Replacements in an antibody Fv against an HTH domain-containing protein

The binder covers two helical stretches of its target, an HTH domain-containing protein, along with the loop that joins them. Both the structures and the effects on binding described here are computed, and none has been tested by experiment.

Target sequence: MNIYEHLLPGKENALTPEYLATKYHFSSVRMLQKQIEAERKAGKVILSSTTPPGGYYLPAAGDTMEIRKFIRTLENRGENTLKILESARELLKELEEQ

Starting Fv: VH: EVQLVQSGAEVKKPGASVKVSCKASGYTFTDSTIHWVRQAPGQGLEWIGYIHTKYGVATYRRKFQGRVTMTADTSTSTVYMELSSLRSEDTAVYYCARLDFYSKDDKLDYWGQGTLVTVSS VL: DVQVTQSPSSLSASVGDRVTITCRSSQSSSSVDNVSWLSWYLHKPGKAPQLLIYEDDKRASGVPDRFSGSGSGTDFTLTISSLQPEDFATYYCQQAYQKYHTFGQGTKVEIK

Numbering runs sequentially along each chain rather than following an antibody scheme. Binder residues are marked VH or VL, and unmarked residues belong to the target. The first helical stretch presents E18, A21, T22 and Y24, the loop runs from H25 to S28, and the second stretch begins at V29. The starting Fv is the first running best.

Are VH F101P and VH D106E, both in CDR-H3, worth making together? Probably not, as binding is predicted to fall. VH F101 lies against A21, S27, S28 and V29 and shares a backbone hydrogen bond with V29, while VH D106 hydrogen-bonds to S28 and touches R30. The mutant cannot be placed reliably on the target, and this pair alone cannot show which replacement is responsible.

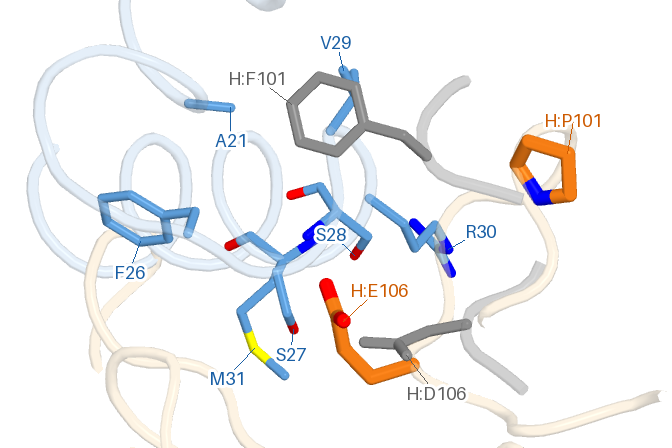
VH F101P and VH D106E overlaid on the earlier pose near S28, V29 and R30, with old side chains gray, new ones orange and target residues blue. Dashes in these pictures mark polar contacts in a single prediction; the text follows the consensus of the predictions, so the two can differ.

Could VL K58E with VL A96L cost the binder some grip? No, the predicted grip stays about as before. The CDR-L2 replacement removes a positive charge near R30, but the glutamate finds no lasting partner. In CDR-L3, leucine rests against M31, which alanine only grazed. Elsewhere VH Y102 gains a hydrogen bond to E18, and VL Q98 loses contact with F26. Neither replacement is kept.

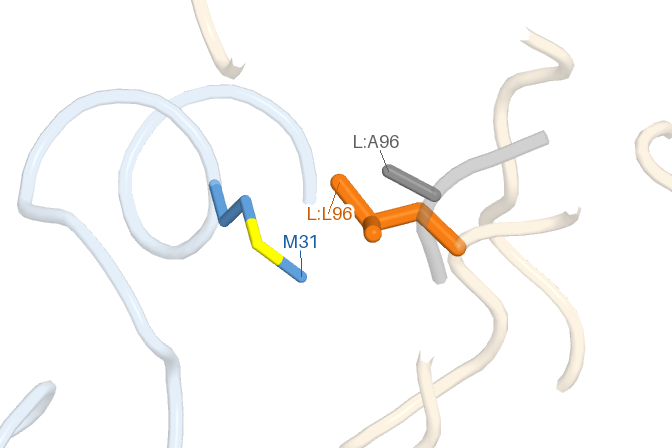
VL A96L beside target M31.

If VL V35S were the only difference from the running best, would binding remain the same? No, it is expected to decrease. This CDR-L1 valine sits against K34 and Q35, and serine probably offers too little nonpolar surface for their long side chains. The mutant's position is too uncertain to confirm this.

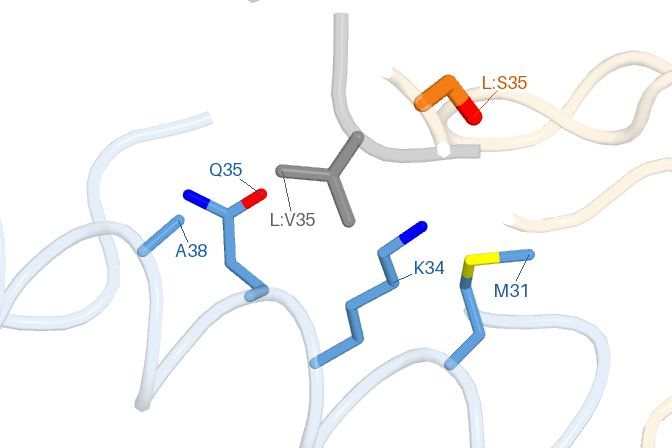
VL V35S overlaid on the earlier pose, near target K34 and Q35.

Does a mutant with VL W37M and VL Q98D hold on as well as before? No, it is predicted to hold on less well. The CDR-L1 tryptophan spans R30, M31 and K34, while the CDR-L3 glutamine touches M1 and F26 and hydrogen-bonds to the Y24 backbone. Losing either the broad ring or the amide donor could matter, but no dependable structure emerges and the effects cannot be separated.

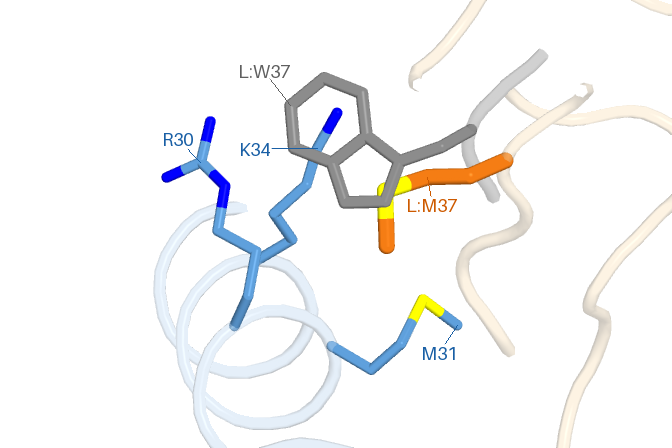
VL W37M with target R30, M31 and K34.

Is the mutant with VH F101P alone a stronger or weaker binder than the running best? Weaker, by prediction, so this replacement hurts even without VH D106E. Proline has neither the aromatic ring nor a backbone NH, so it may disrupt both the packing and the backbone pairing with V29. The mutant's contacts remain unresolved.

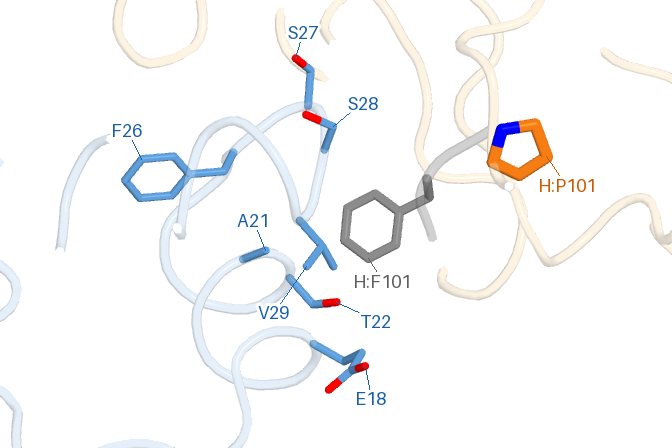
VH F101P overlaid on the earlier pose, near target A21, S27, S28 and V29.

Is a colleague correct that VH F101W binds more poorly than the running best? Yes, the prediction agrees. Tryptophan is still aromatic, but its larger ring system may not fit where phenylalanine lies between A21 and the loop. That remains an inference, since the mutant has no trustworthy placement.

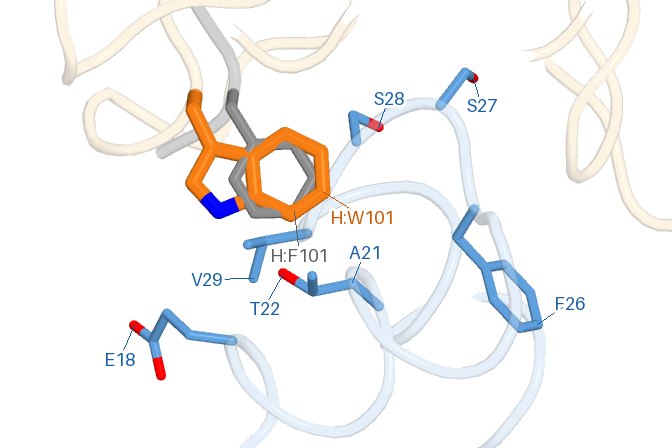
VH F101W with target A21, S27, S28 and V29.

Is VL Y97G, in CDR-L3, worth making? Probably, yes: a gain in binding is predicted. Tyrosine and glycine both merely brush M31, but elsewhere VH Y50 gains a hydrogen bond to the S27 backbone and VH F101 reaches E18. Less bulk or a more flexible backbone may let the Fv settle better. This mutant becomes the running best.

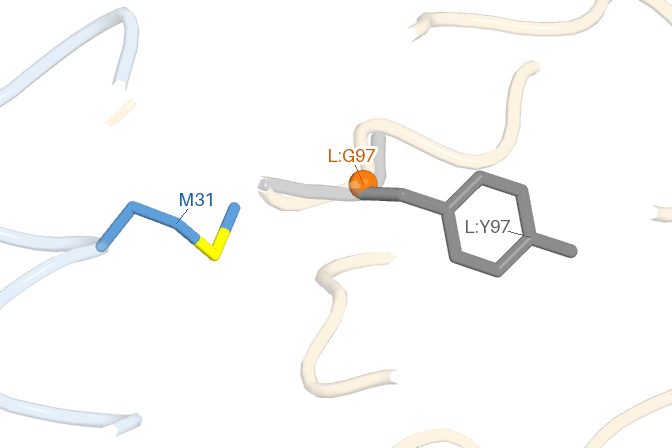
VL Y97G beside target M31.

Could VH F101L cost the binder some of its hold? Yes, the modelled hold loosens. Leucine keeps the backbone bond to V29 and the contact with S28, but no longer fits against E18, A21, S27 or V29. New contacts from VH H52 and VH V57 to T22 apparently do not make up for the ring.

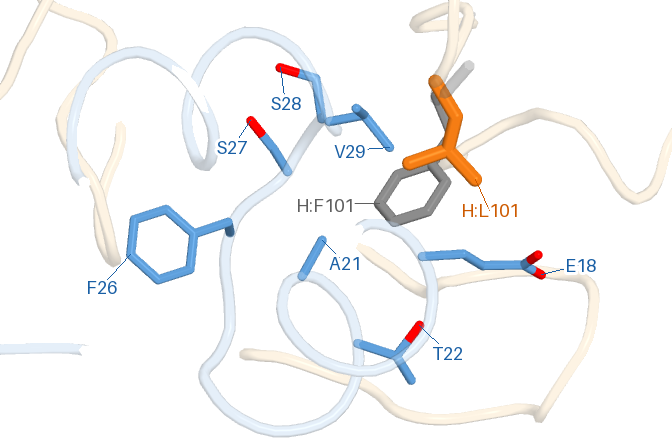
VH F101L with target E18, A21, S27, S28 and V29.

If VH T33L and VL S36W were the only differences, would binding remain the same? No, a large decrease is predicted. In CDR-H1, VH T33 hydrogen-bonds to the S27 backbone, and in CDR-L1 the backbone of VL S36 bonds to K34. Leucine lacks threonine's hydroxyl, and either larger residue could crowd the interface. The mutant yields no reliable complex, and neither replacement can be singled out.

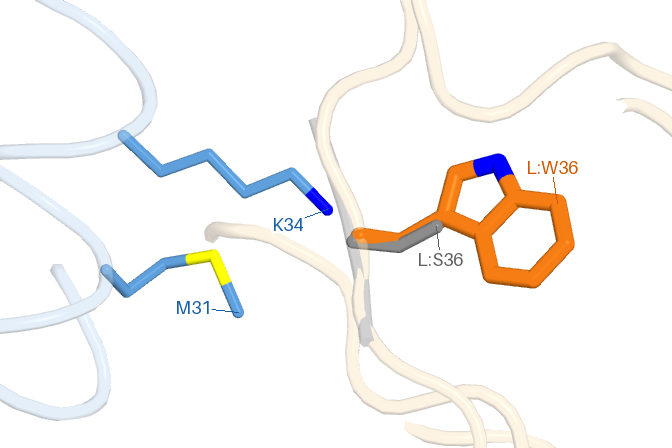
VL S36W with target M31 and K34.

Does a mutant with VL D33I and VL K99H still hold the target as well? Yes, about as well, according to the prediction. In CDR-L1, aspartate only skims M1, and isoleucine skims M1 and Q35. In CDR-L3, histidine gives up lysine's faint contact with H25. Both positions appear peripheral, and although VL H101 loses a hydrogen bond to S27, little changes overall. The pair is not carried forward.

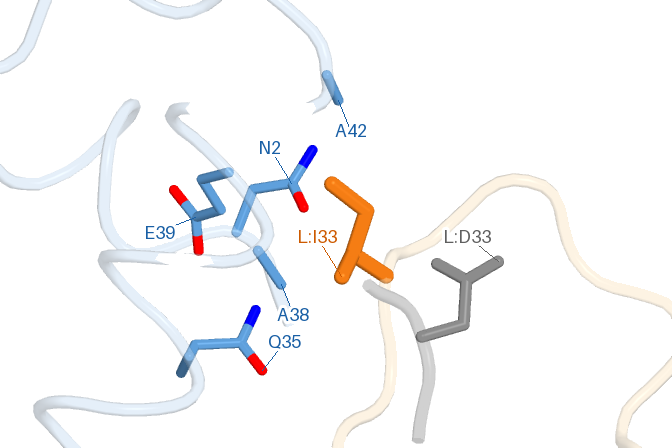
VL D33I with target N2, Q35, A38 and E39.

Is VH Y50F a stronger or weaker binder than the running best? It is computed to be stronger. The CDR-H2 tyrosine touches S27 and hydrogen-bonds to the backbone of H25, F26 and S27. Phenylalanine gives up those bonds and nestles against F26 and S27, while VL E55 gains packing against R30. Perhaps the hydroxyl's bonds do not repay the cost of taking it out of water. The replacement joins VL Y97G in the running best.

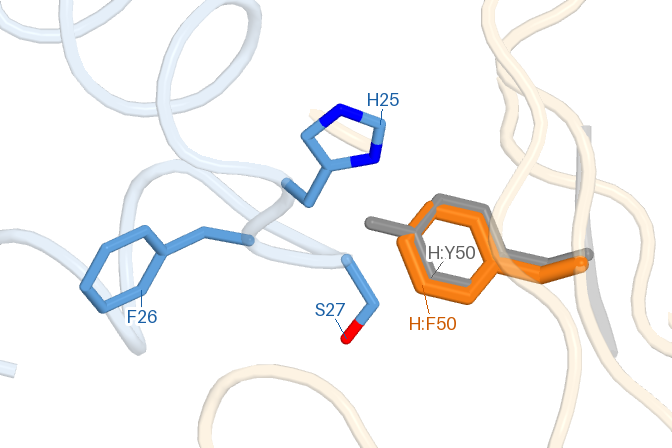
VH Y50F with target H25, F26 and S27.

Is it true, as a colleague thinks, that VH A58T with VL A96Q weakens binding? No, stronger binding is predicted. In CDR-H2, a glancing contact with H25 becomes a hydrogen bond from the backbone of VH T58, while VL Q96 stays as marginal to M31 as alanine was. VH V57 now meets H25 and VH Y102 meets V29, though CDR-L3 loses contacts with M1, H25 and S27. The credit belongs to the pair, and both enter the running best.

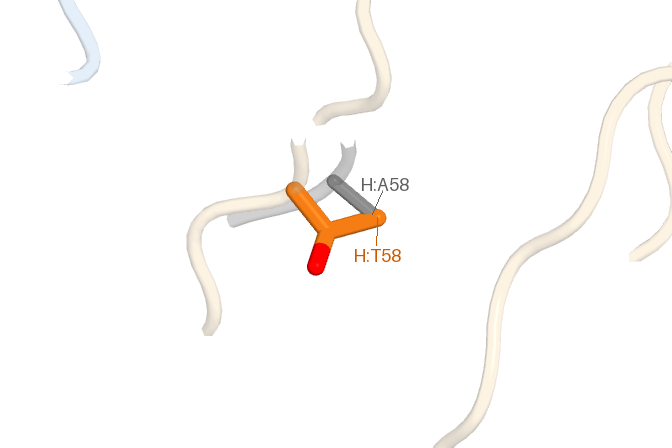
Close-up of VH A58T.

Would VH F50S be worthwhile? Probably not, since binding is expected to drop. Serine makes no steady contact where the ring met F26 and S27. Nearby, VH T33 loses packing against S27, VH L99 loses S28, and VH T59 loses its bond to H25. New CDR-L3 contacts with the loop seem insufficient to compensate.

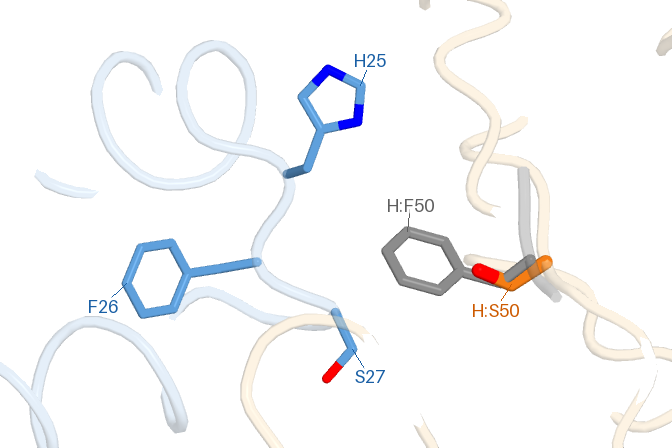
VH F50S with target H25, F26 and S27.

Could VH F50T cost the binder some grip? Yes, the computed grip loosens. Threonine also falls short of F26 and S27, although VL Q98 and VL K99 gain contacts. The nearby losses seen with serine do not recur, which suggests that the missing ring itself matters.

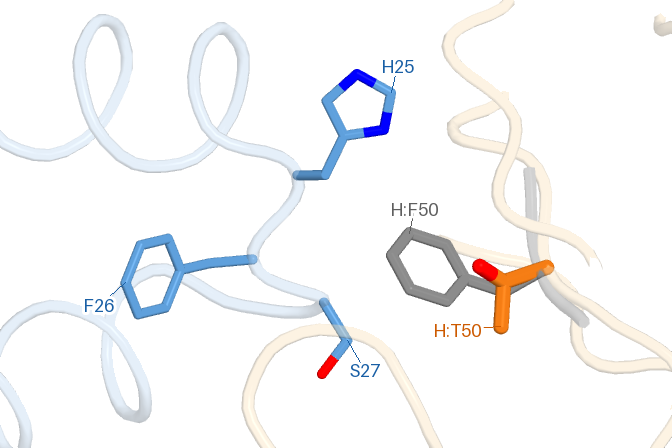
VH F50T with target H25, F26 and S27.

With VH H35N and VH L99Y as the only differences, would binding stay the same? No, it is predicted to decrease. Asparagine loses the CDR-H1 histidine's light touch on S27, and the CDR-H3 tyrosine lies against S27 where leucine met S28. VH T33 also loses its bond to the S27 backbone. The fit around the loop seems disturbed, by either replacement or both.

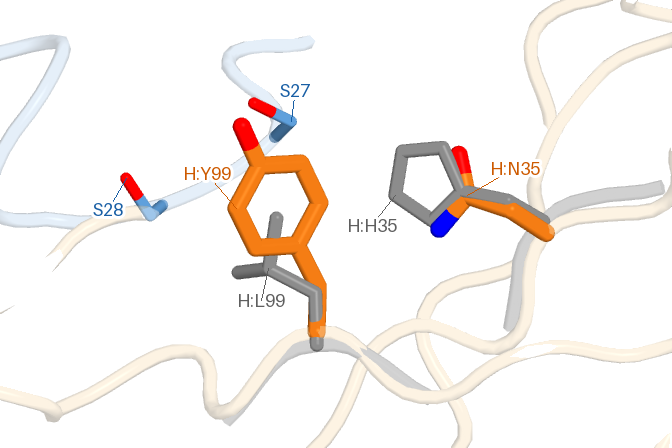
VH L99Y and VH H35N with target S27 and S28.

Does VH F101S hold on to the target as well as the running best? No, its predicted hold is far weaker. The backbone bond to V29 survives, but the packing against E18, A21, S27, S28 and V29 disappears, as does the bond from VH Y55 to E18. Backbone pairing alone appears unable to do this position's job.

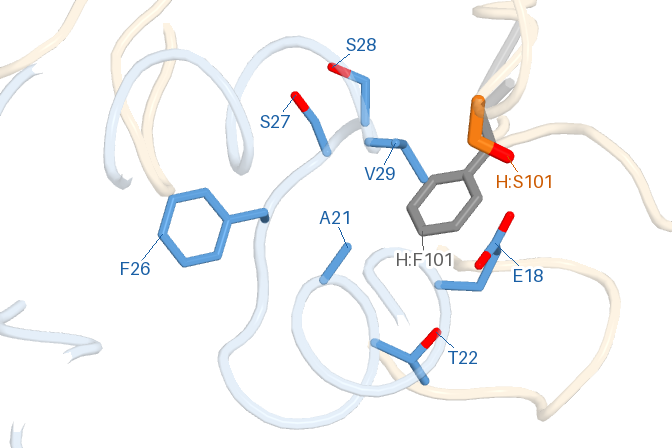
VH F101S with target E18, A21, S27, S28 and V29.

Is VL S30I a stronger or weaker binder than the running best? Neither, as it is predicted to be about on par. This CDR-L1 serine scarcely reaches A38, and isoleucine finds no consistent contact, so the added nonpolar surface probably goes unused. Serine stays.

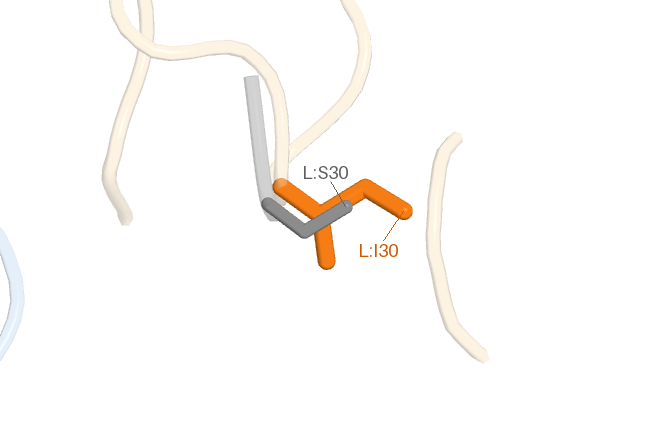
Close-up of VL S30I.

The best design overall carries VH Y50F, VH A58T, VL A96Q and VL Y97G. It is predicted to bind far better than the start, with moderate confidence in its modelled interface.

Final Fv: VH: EVQLVQSGAEVKKPGASVKVSCKASGYTFTDSTIHWVRQAPGQGLEWIGFIHTKYGVTTYRRKFQGRVTMTADTSTSTVYMELSSLRSEDTAVYYCARLDFYSKDDKLDYWGQGTLVTVSS VL: DVQVTQSPSSLSASVGDRVTITCRSSQSSSSVDNVSWLSWYLHKPGKAPQLLIYEDDKRASGVPDRFSGSGSGTDFTLTISSLQPEDFATYYCQQQGQKYHTFGQGTKVEIK

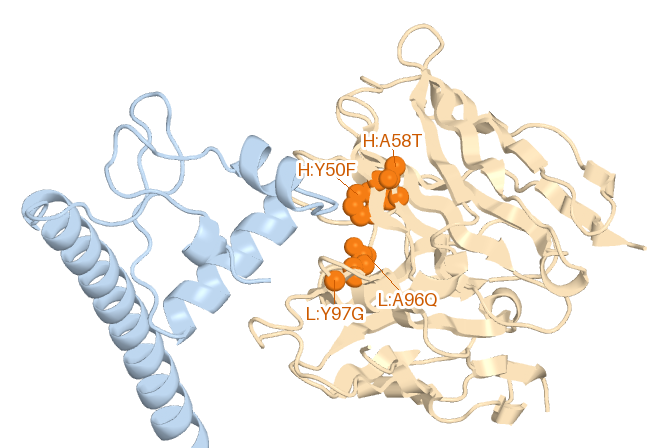
The final complex, with the target pale blue, the binder pale orange and the side chains that differ from the start as orange spheres.

Against this target, the predictions favor phenylalanine at VH 101, covering E18, A21 and S27 to V29 while its backbone pairs with V29. Proline, tryptophan, leucine and especially serine all fare worse. They also favor phenylalanine at VH 50, against F26 and S27, over tyrosine or a small polar side chain. Around the loop, the preferred design has threonines at VH 33, 58 and 59 bonding to S27 and H25, with VH L99 and VH D106 at S28.

Along the second helix, it keeps nonpolar VL V35 against K34 and Q35, the ring of VL W37 across R30, M31 and K34, and a salt bridge from VL E55 to R30. Glycine is favored over tyrosine at VL 97, while VH T58 and VL Q96 are supported only as a pair. Extra bulk at VH 33, VH 99 or VL 36 looks best avoided, though each appears only alongside another replacement, and isoleucines on the CDR-L1 fringe bring no predicted gain in these mutants.